# Reading an antibody interface with an ABM domain-containing protein

The starting design is an antibody Fv whose VH and VL chains sit across helices, strands and loops of its target, an ABM domain-containing protein.

Starting design: VH: QVQLQQSGPRLVRPSQTLSLTCAISGDSISEPLKAWSWIRQSPSRGLEWLGRTHPFLGGKNDYAVSVKSRITVNPDTSRNQFTLQLNSVTPEDTALYYCARLQLFLRVYDIWGQGTLVTVSS VL: QSALTQPASVSGSPGQSITISCTGTSSYVLKFNPVSWYQQHPDKAPKVLLYEVSKRPSGVSSRFSGSKSGNTASLTISGLQAEDQADYHCSSGKNMGKLVFGGGTKLTVL

Target: MTFANVGTLGVKPGHRDEVVAILTRRSTDLDGAGCLSYEVGVSDEHPDTVFVSELWVSAEAHQSSLQLASVQSAIKEAMPLLSGEMGGNRFEVVGSPLRN

The two are predicted to dock like this:
């Protein structure tokens, strides 16, 4: 069942662009790991927040991806720049008007 | 080889502060994919997570709601250790206290300290 | 009240297989979260048996296996041995800092 992970990462003031740069690095590892989409977003209304929207072939594929060297390297580089505020939800995708 | 060594007093009087230390060898408290927790165990409650520290998440600690008004977990990166302070203890805080290493994304406590039985009594 | 429900006790005879369940409650849904299992002998600290539902750390016997279906995870011990007599705990967490434990299960080997 398609799995969704939609969330927010708080960043330290002034570090949002650096975190976005880390998270948007091109990666071929995610495609092979069952990632269907990975979007990183920002909003002027939330200058210290990075938004993340992910779709995966399964919850298990998402969990396994956290062991990829490229993912761990990105997380290690980003963590000192984060504020520790985090939010979001995980859910099962039950349908789409655009996809089967 | 990673080891967690606990120390601290084993008897605390009601209304006082319970203080324990967990010394880390073979690993660094500053490892970004790991976090460091205190967990206690009593016959009535089983294993109960109390709180954690992670030096890189903005120094942000997280605590169980049941104790969050009374608890502090502090990292000491220079000594490679972390502490538990639990204020205003009562006999219901009598328990076996463990420190443990959390592998953050695996969500597993893979290394545990030896345990410290703390009795809260007059 | 634990957020994860385990039977208080189970028993089995040497050589048999037993299964210990861990079920999410209305306050904690297990479906999308990894599960870990710990073995605890008397007067000893817990030791990890399984993580990410079914993965065994180095040194853990293949007699220990795990599965999850919907909101229930299971630990199966095959070929029961006397030294398997211990307490068994499940744990899960939906974020990096908030893990919960089941109430624990005492296994008696008869």
């Amino acid at each position: 069942m398609t799995f969704a992970n939609v969330g927010t990462l708080g960043v330290k003031p002034g570090h949002r662009d650096e975190v976005v740069a880390i998270l948007t690095r091109r990666s071929t590892d995610l495609d092979g790991a069952g990632c269907l989409s990975y979007e990183v977003g920002v909003s002027d209304e939330h200058p210290d927040t990075v938004f993340v929207s992910e779709l995966w072939v399964s919850a298990e594929a998402h969990q396994s991806s956290l062991q990829l060297a490229s993912v761990q390297s990105a997380i290690k580089e980003a963590m000192p720049l984060l504020s520790g505020e985090m939010g979001g939800n995980r859910f099962e995708v039950v349908g789409s008007p655009l996809r089967n | 080889q990673v080891q967690l060594q606990q120390s601290g007093p084993r008897l605390v009087r009601p209304s006082q502060t319970l203080s324990l230390t967990c010394a880390i060898s073979g690993d660094s408290i500053s490892e970004p994919l790991k976090a460091w927790s205190w967990i206690r165990q009593s016959p009535s409650r089983g294993l109960e997570w109390l709180g954690r520290t992670h030096p890189f998440l903005g120094g942000k600690n997280d605590y169980a709601v049941s104790v969050k008004s009374r608890i502090t977990v502090n990292p000491d990166t220079s000594r490679n250790q972390f502490t538990l302070q639990l204020n205003s203890v009562t006999p219901e805080d009598t328990a076996l206290y463990y420190c443990a290493r959390l592998q953050l994304f695996l969500r597993v406590y893979d290394i545990w300290g030896q345990g410290t039985l703390v009795t809260v009594s007059s | 009240q634990s957020a994860l429900t385990q039977p208080a006790s189970v028993s089995g005879s040497p050589g048999q297989s037993i299964t210990i369940s861990c079920t999410g409650t209305s306050s904690y849904v297990l479906k999308f979260n990894p599960v870990s299992w710990y073995q605890q002998h008397p007067d000893k600290a817990p030791k990890v048996l399984l993580y990410e539902v079914s993965k065994r750390p180095s040194g853990v016997s293949s007699r220990f296996s795990g599965s999850k279906s919907g909101n229930t995870a299971s630990l199966t011990i095959s070929g029961l041995q006397a030294e398997d007599q211990a307490d068994y705990h499940c744990s899960s967490g939906k974020n990096m800092g908030k893990l919960v434990f089941g109430g624990g299960t005492k296994l008696t080997v008869l």

Every structure here is modeled, and every verdict on binding is a prediction drawn from such models, not a measurement. Numbering is sequential along each chain, and residues without a VH or VL label belong to the target.

VH covers the helices: VH Pro32 and VH Leu33 meet Lys76, VH Phe56 rests on Met79 and Pro80, and VH Phe105 lies against Leu66, Ile75 and Met79. VL reaches the strands, where VL Phe32 contacts Phe3, Phe91 and Glu92, VL Lys31 forms a salt bridge with Glu92, and VL Asn33 hydrogen-bonds to Arg90. Each trial is compared with the baseline, the best design up to that point.

## The VH loops on the helical face

Trial 1 mutates VH phenylalanine 56 to glutamine, in CDR-H2, for a predicted gain. The ring lay on Met79 and Pro80, whereas glutamine only grazes them and Lys76. Next door, however, VH Leu57 picks up contacts with Met79 and Leu82, so the benefit may come from how the loop settles. This variant becomes the baseline.

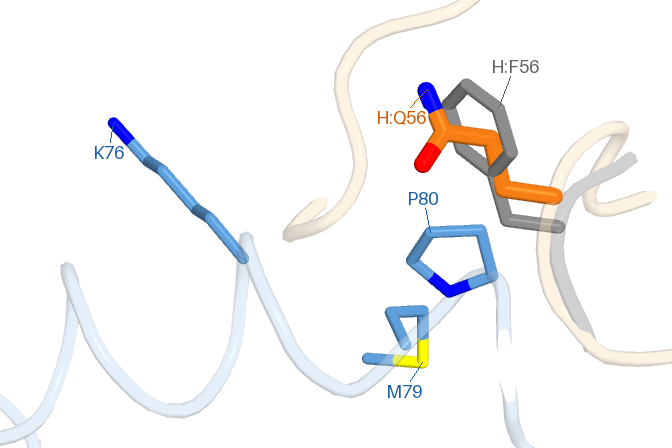
VH phenylalanine 56 (gray) to glutamine (orange), with the target's Lys76, Met79 and Pro80 in blue. Here and below, any dashes link polar atoms that lie close in one sampled model; a bond that most other predictions lack is treated as absent in the text.

Trial 2, VH phenylalanine 105 to asparagine in CDR-H3, is predicted to be deleterious. The backbone hydrogen bond to Gln63 and the Leu66 contact survive, but packing against Ile75 and Met79 goes, and VH Leu57 loses Met86. A short polar amide is probably a poor cover for this nonpolar patch.

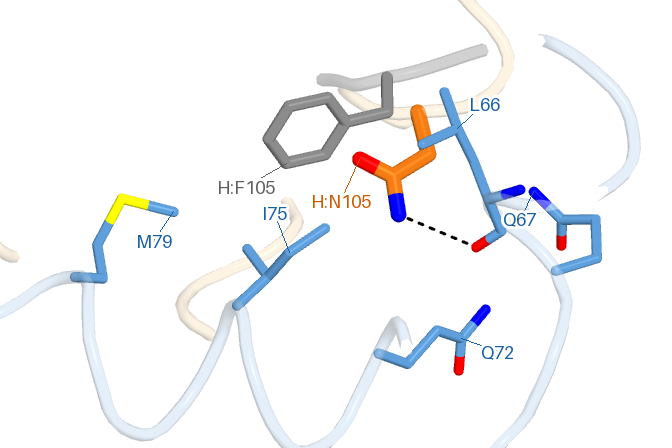
VH phenylalanine 105 to asparagine, shown with Leu66, Ile75 and Met79.

In trial 3, VH phenylalanine 105 to tyrosine brings a large predicted loss. The variant cannot be placed reliably on the target, so there are no new contacts to compare. Tyrosine adds only a hydroxyl, which may be hard to fit or to satisfy among Leu66, Ile75 and Met79.

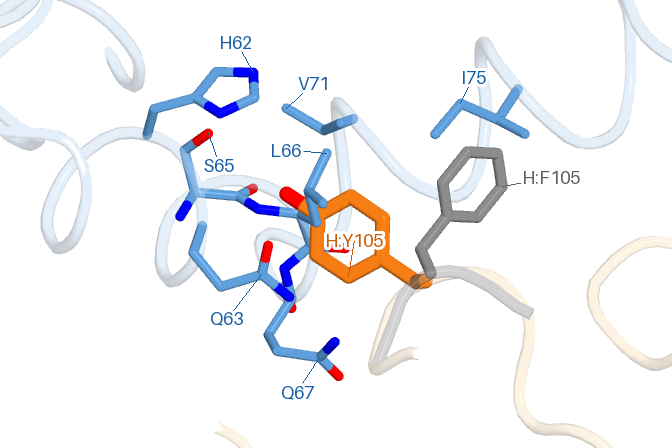
VH phenylalanine 105 to tyrosine, laid onto the baseline pose beside Gln63, Leu66 and Ile75.

Trial 4 changes VH leucine 57 to arginine, in CDR-H2, and comes out far behind in the prediction. Leucine nestled against Met79, Leu82, Gly84 and Met86, where a helix gives way to a loop. With arginine, no trustworthy binding arrangement emerges. A long, charged side chain plausibly suits this largely nonpolar site badly.

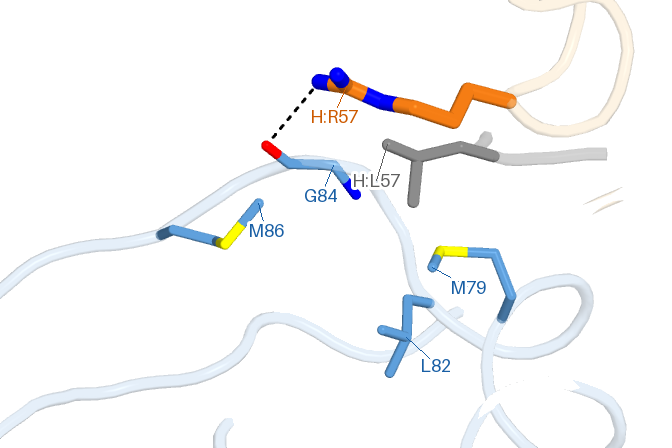
VH leucine 57 to arginine, with Met79, Leu82, Gly84 and Met86.

## Around Met86, Arg90 and Met79

Trial 5, VL glycine 97 to leucine in CDR-L3, is predicted to be beneficial. Glycine had no steady partner, while leucine reaches Met86, probably adding useful hydrophobic burial. Elsewhere, the backbone of VH Gln56 gains a hydrogen bond to Lys12, while VH Leu57 gives up Met86, VH Phe105 loses Met79 and VH Leu106 leaves Gln67. VL Leu97 joins VH Gln56 in the baseline.

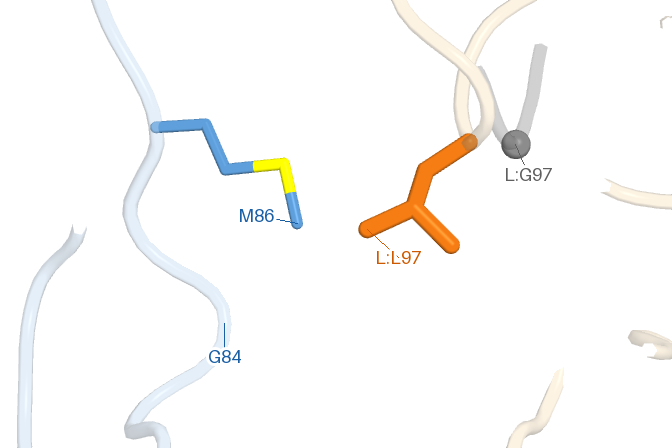
VL glycine 97 to leucine, beside Gly84 and Met86.

Trial 6 mutates VH arginine 107 to glutamate, in CDR-H3, and yields a poorer predicted binder. The arginine sat close to the like-charged Arg90, and glutamate makes a salt bridge with it instead. Yet VL Phe32 loses its backbone hydrogen bond to Arg90, and VL Met96 loses Met86. Those losses may outweigh the new pair: an attractive charge can disturb a target residue's existing partners.

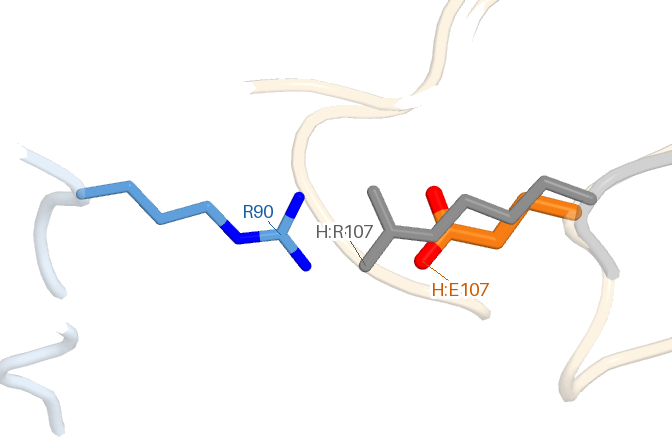
VH arginine 107 to glutamate, shown with Arg90.

In trial 7, VH leucine 57 to glutamate is predicted to be very harmful. Leucine was packed against Met79, Leu82 and Gly84, and the variant has no dependable placement. Since both charge signs fare badly here, the likely problem is the cost of taking any charge out of water and into this site.

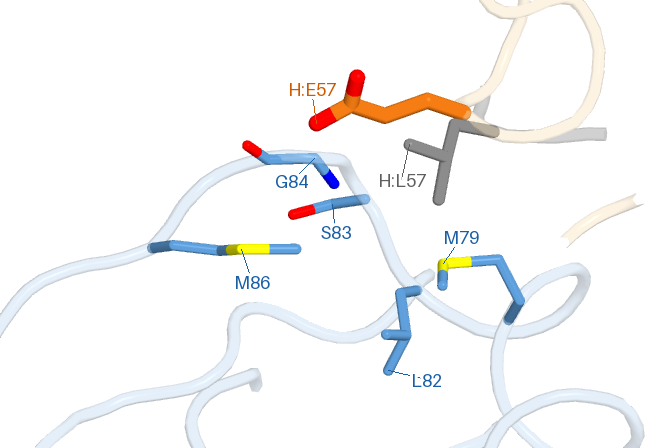
VH leucine 57 to glutamate, with Met79, Leu82, Gly84 and Met86.

Trial 8, VH leucine 104 to aspartate in CDR-H3, gives a predicted loss. Both side chains merely brush Met79, so the direct contacts explain little. VL Pro34 gains contact with Gln63, but VH Gln56 loses its hydrogen bond to Lys12, which suggests an indirect effect on how the loops sit.

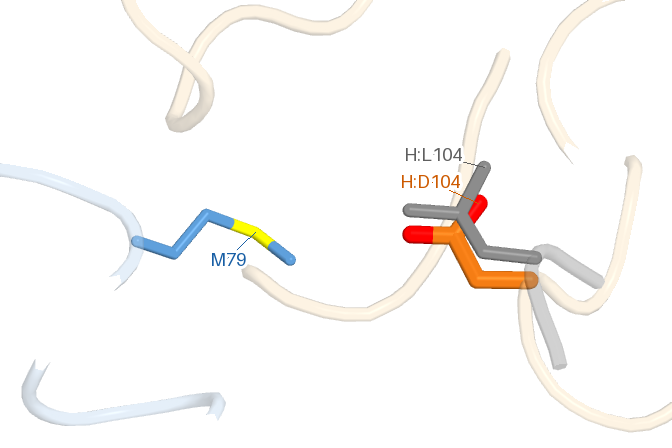
VH leucine 104 to aspartate, near Met79.

Trial 9 takes VH glutamine 56 to tryptophan and produces a much poorer predicted binder. The backbone bond to Lys12 gives way to packing against Gln72, and the antibody shifts on the target. VH Pro32 and VH Leu33 both lose Lys76, and VH His54 loses Met79. The bulky indole seems to find its contact at the expense of the surrounding fit.

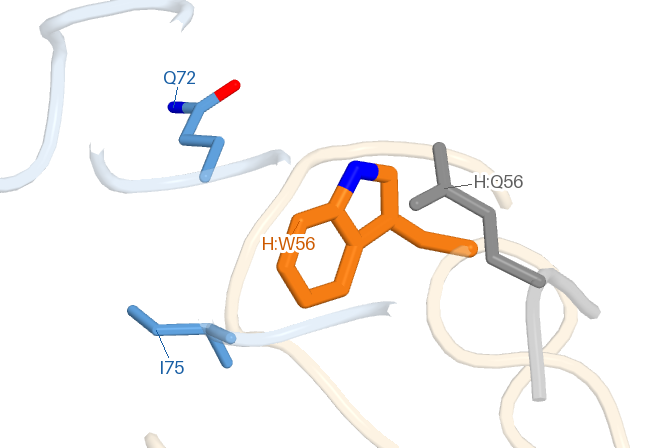
VH glutamine 56 to tryptophan, with the old binder laid onto the new pose near Gln72 and Ile75.

## The VL loops at Met86 and the strands

Trial 10, VL methionine 96 to aspartate in CDR-L3, comes out behind in the prediction. Methionine lay against Met86, but aspartate holds no lasting contact with the target. A short carboxylate is probably a weak substitute for a flexible nonpolar chain, even though VL Pro34 picks up Gln63.

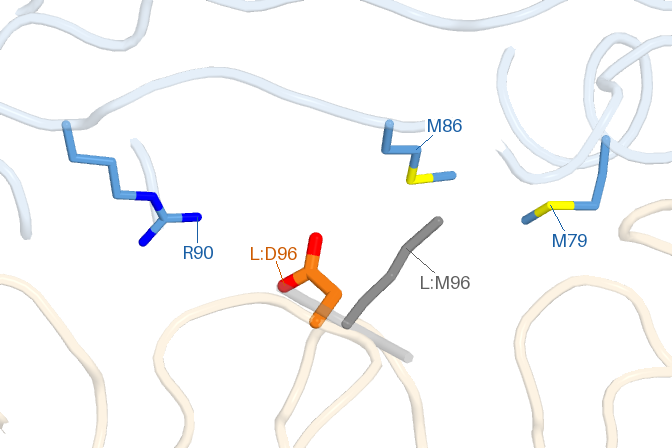
VL methionine 96 to aspartate, with Met79, Met86 and Arg90.

In trial 11, VL phenylalanine 32 to tyrosine in CDR-L1 is predicted to be neutral. Either ring contacts Phe3, Arg90, Phe91 and Glu92, and the backbone hydrogen bond to Arg90 persists. This site apparently has room for a hydroxyl, in contrast to VH position 105. The baseline keeps phenylalanine.

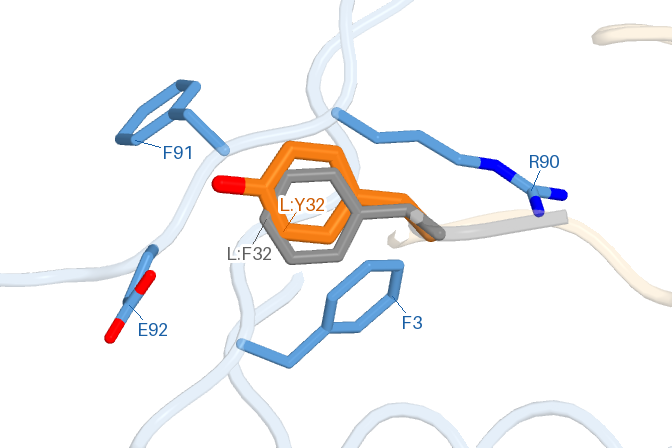
VL phenylalanine 32 to tyrosine, among Phe3, Arg90, Phe91 and Glu92.

## CDR-H2 beside Lys12 and Leu82

Trial 12 changes VH glycine 58 to glutamate, for a predicted loss. Glycine only skimmed Lys12 and Ser83. Glutamate packs against Lys12 and forms a salt bridge with it, and VL Pro34 gains Gln63, so the contacts do not account for the result. The loop may need glycine's backbone freedom, or the bridge may not repay the cost of shedding water.

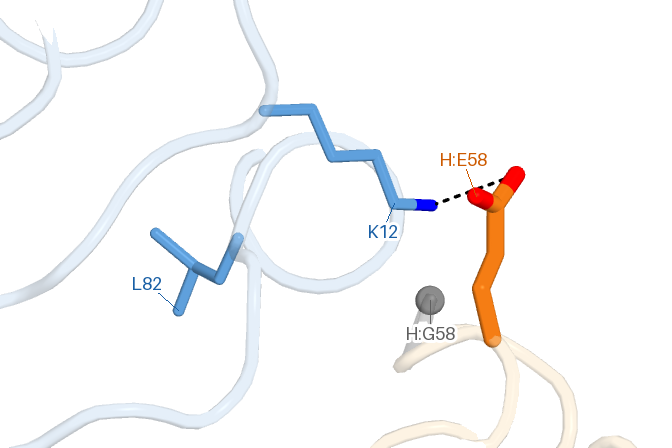
VH glycine 58 to glutamate, with Lys12 and Leu82.

Trial 13, VH leucine 57 to glutamine, is predicted to be strongly deleterious. Glutamine keeps Met79 and Gly84 but loses Leu82, and VH Gln56 drops its bond to Lys12, while VL Pro34 gains Gln63. Even an uncharged polar group is costly here, so arginine, glutamate and glutamine together point to a need for nonpolar packing.

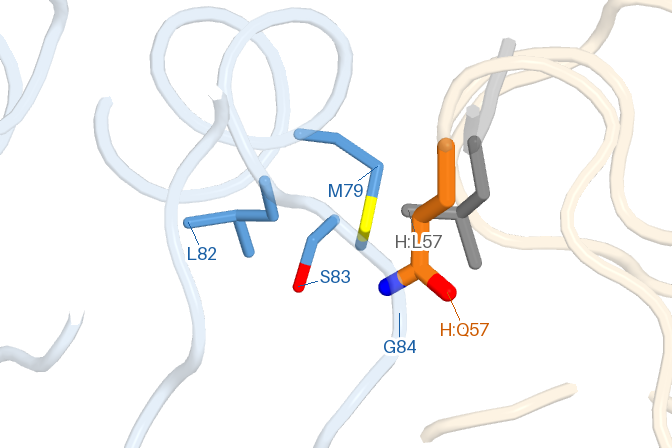
VH leucine 57 to glutamine, beside Met79, Leu82, Ser83 and Gly84.

## CDR-H3 and CDR-L2 along the helices

Trial 14 mutates VH leucine 104 to tyrosine and is predicted to be harmful. A glancing touch on Met79 becomes real packing, but VL Met96 and VL Leu97 both lose Met86. The larger ring may disturb CDR-L3, costing more than it adds. VH Leu104 stays.

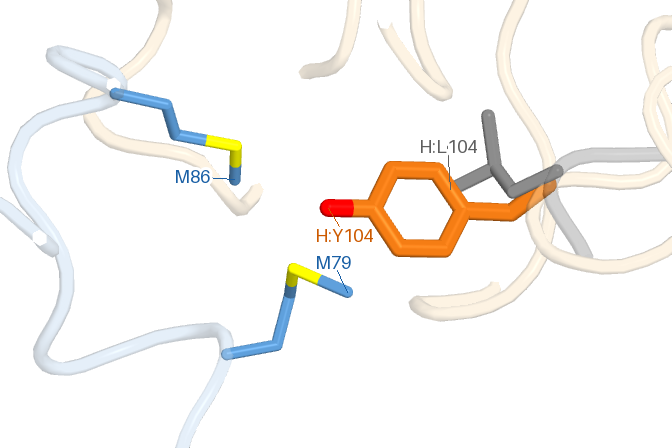
VH leucine 104 to tyrosine, with Met79 and Met86.

In trial 15, VH phenylalanine 105 to leucine makes a better predicted binder. Leucine preserves the backbone hydrogen bond to Gln63 and the contacts with Leu66, Gln72 and Ile75, while VL Leu97 adds Gly84. Set beside asparagine and tyrosine, this suggests a site that favors a nonpolar side chain of moderate size. VH Leu105 is carried into the baseline.

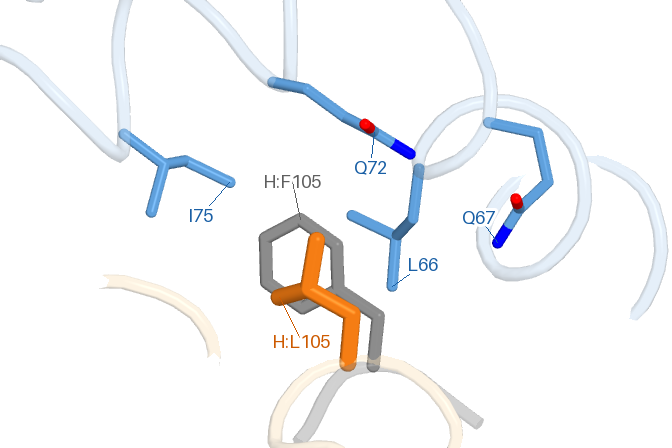
VH phenylalanine 105 to leucine, with Leu66, Gln67, Gln72 and Ile75.

Trial 16, VL glutamate 52 to phenylalanine in CDR-L2, falls behind in the prediction. Glutamate lay against Gln63 and hydrogen-bonded to it, whereas the ring scarcely reaches it. VH Leu105 also loses its own bond to Gln63 and its Leu66 contact. VL Asn95 gains Met86 and VL Met96 gains Met79, apparently too little to replace the polar network around Gln63.

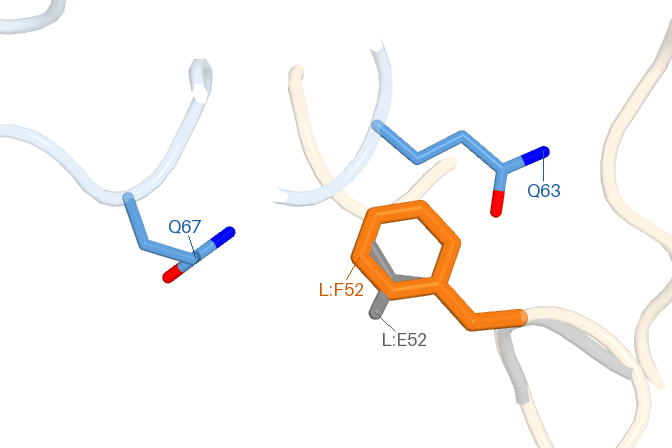
VL glutamate 52 to phenylalanine, near Gln63 and Gln67.

## CDR-H2 at Pro80 and Glu85

Trial 17 returns VH glutamine 56 to phenylalanine and comes out about level in the prediction. Glutamine offered a backbone bond to Lys12 and contact with Pro80, while phenylalanine covers Met79 and Pro80. The advantage seen in trial 1 thus seems to depend on context, since the baseline now includes VL Leu97 and VH Leu105. Glutamine is retained.

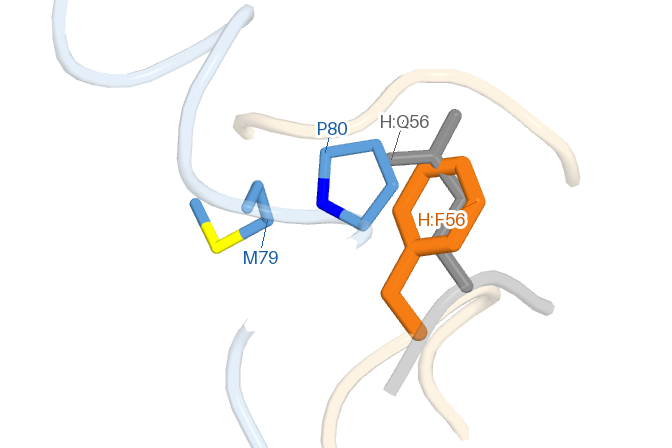
VH glutamine 56 to phenylalanine, with Met79 and Pro80.

Trial 18, VH lysine 60 to arginine, is predicted to be harmless but no real help. Lysine rested against Glu85, arginine forms a salt bridge with it, and VL Met96 gains Met79. The charge is conserved, which may be why the new pairing matters little. The baseline keeps lysine.

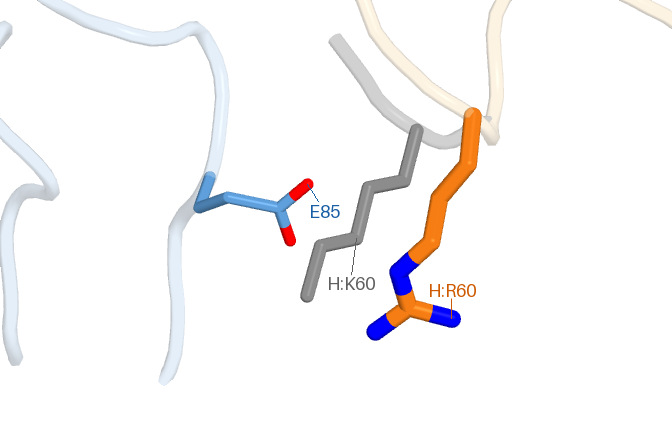
VH lysine 60 to arginine, beside Glu85.

## The whole interface

The best design overall is that of trial 15, combining VH glutamine 56, VH leucine 105 and VL leucine 97. It is a far better predicted binder than the start, and its interface is modeled with confidence.

Final design: VH: QVQLQQSGPRLVRPSQTLSLTCAISGDSISEPLKAWSWIRQSPSRGLEWLGRTHPQLGGKNDYAVSVKSRITVNPDTSRNQFTLQLNSVTPEDTALYYCARLQLLLRVYDIWGQGTLVTVSS VL: QSALTQPASVSGSPGQSITISCTGTSSYVLKFNPVSWYQQHPDKAPKVLLYEVSKRPSGVSSRFSGSKSGNTASLTISGLQAEDQADYHCSSGKNMLKLVFGGGTKLTVL

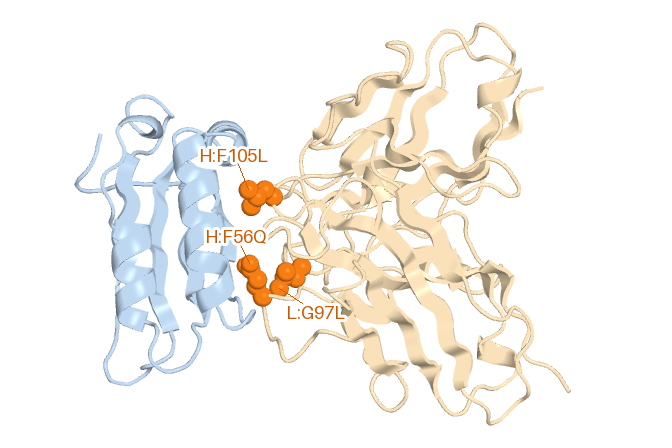
The final complex, with the target pale blue, the binder pale orange and the side chains that differ from the start as orange spheres.

Against this target, the predictions favor well-fitted nonpolar side chains at three sites. VH position 57 does best with leucine against Met79, Leu82 and Gly84, and every charged or polar replacement tried is very costly. VH position 105 prefers leucine against Leu66, Gln72 and Ile75, ahead of phenylalanine, with asparagine and especially tyrosine to be avoided. At VL positions 96 and 97, methionine and leucine are favored for covering Met86.

Around these sites, the predictions favor keeping VL Glu52 as a hydrogen-bond partner for Gln63, and accept either phenylalanine or tyrosine at VL position 32 on the strands. VH position 56 takes glutamine or, in the final setting, phenylalanine, but tryptophan is strongly disfavored. VH position 60 takes lysine or arginine, while VH Gly58, VH Leu104 and VH Arg107 beat the alternatives tried.

The predictions give no reason to add a salt bridge for its own sake, since new ones to Arg90, Lys12 and Glu85 bring no gain. They favor hydrophobic coverage from Leu66 to Met86 that leaves the hydrogen bonds to Gln63 and Arg90 in place.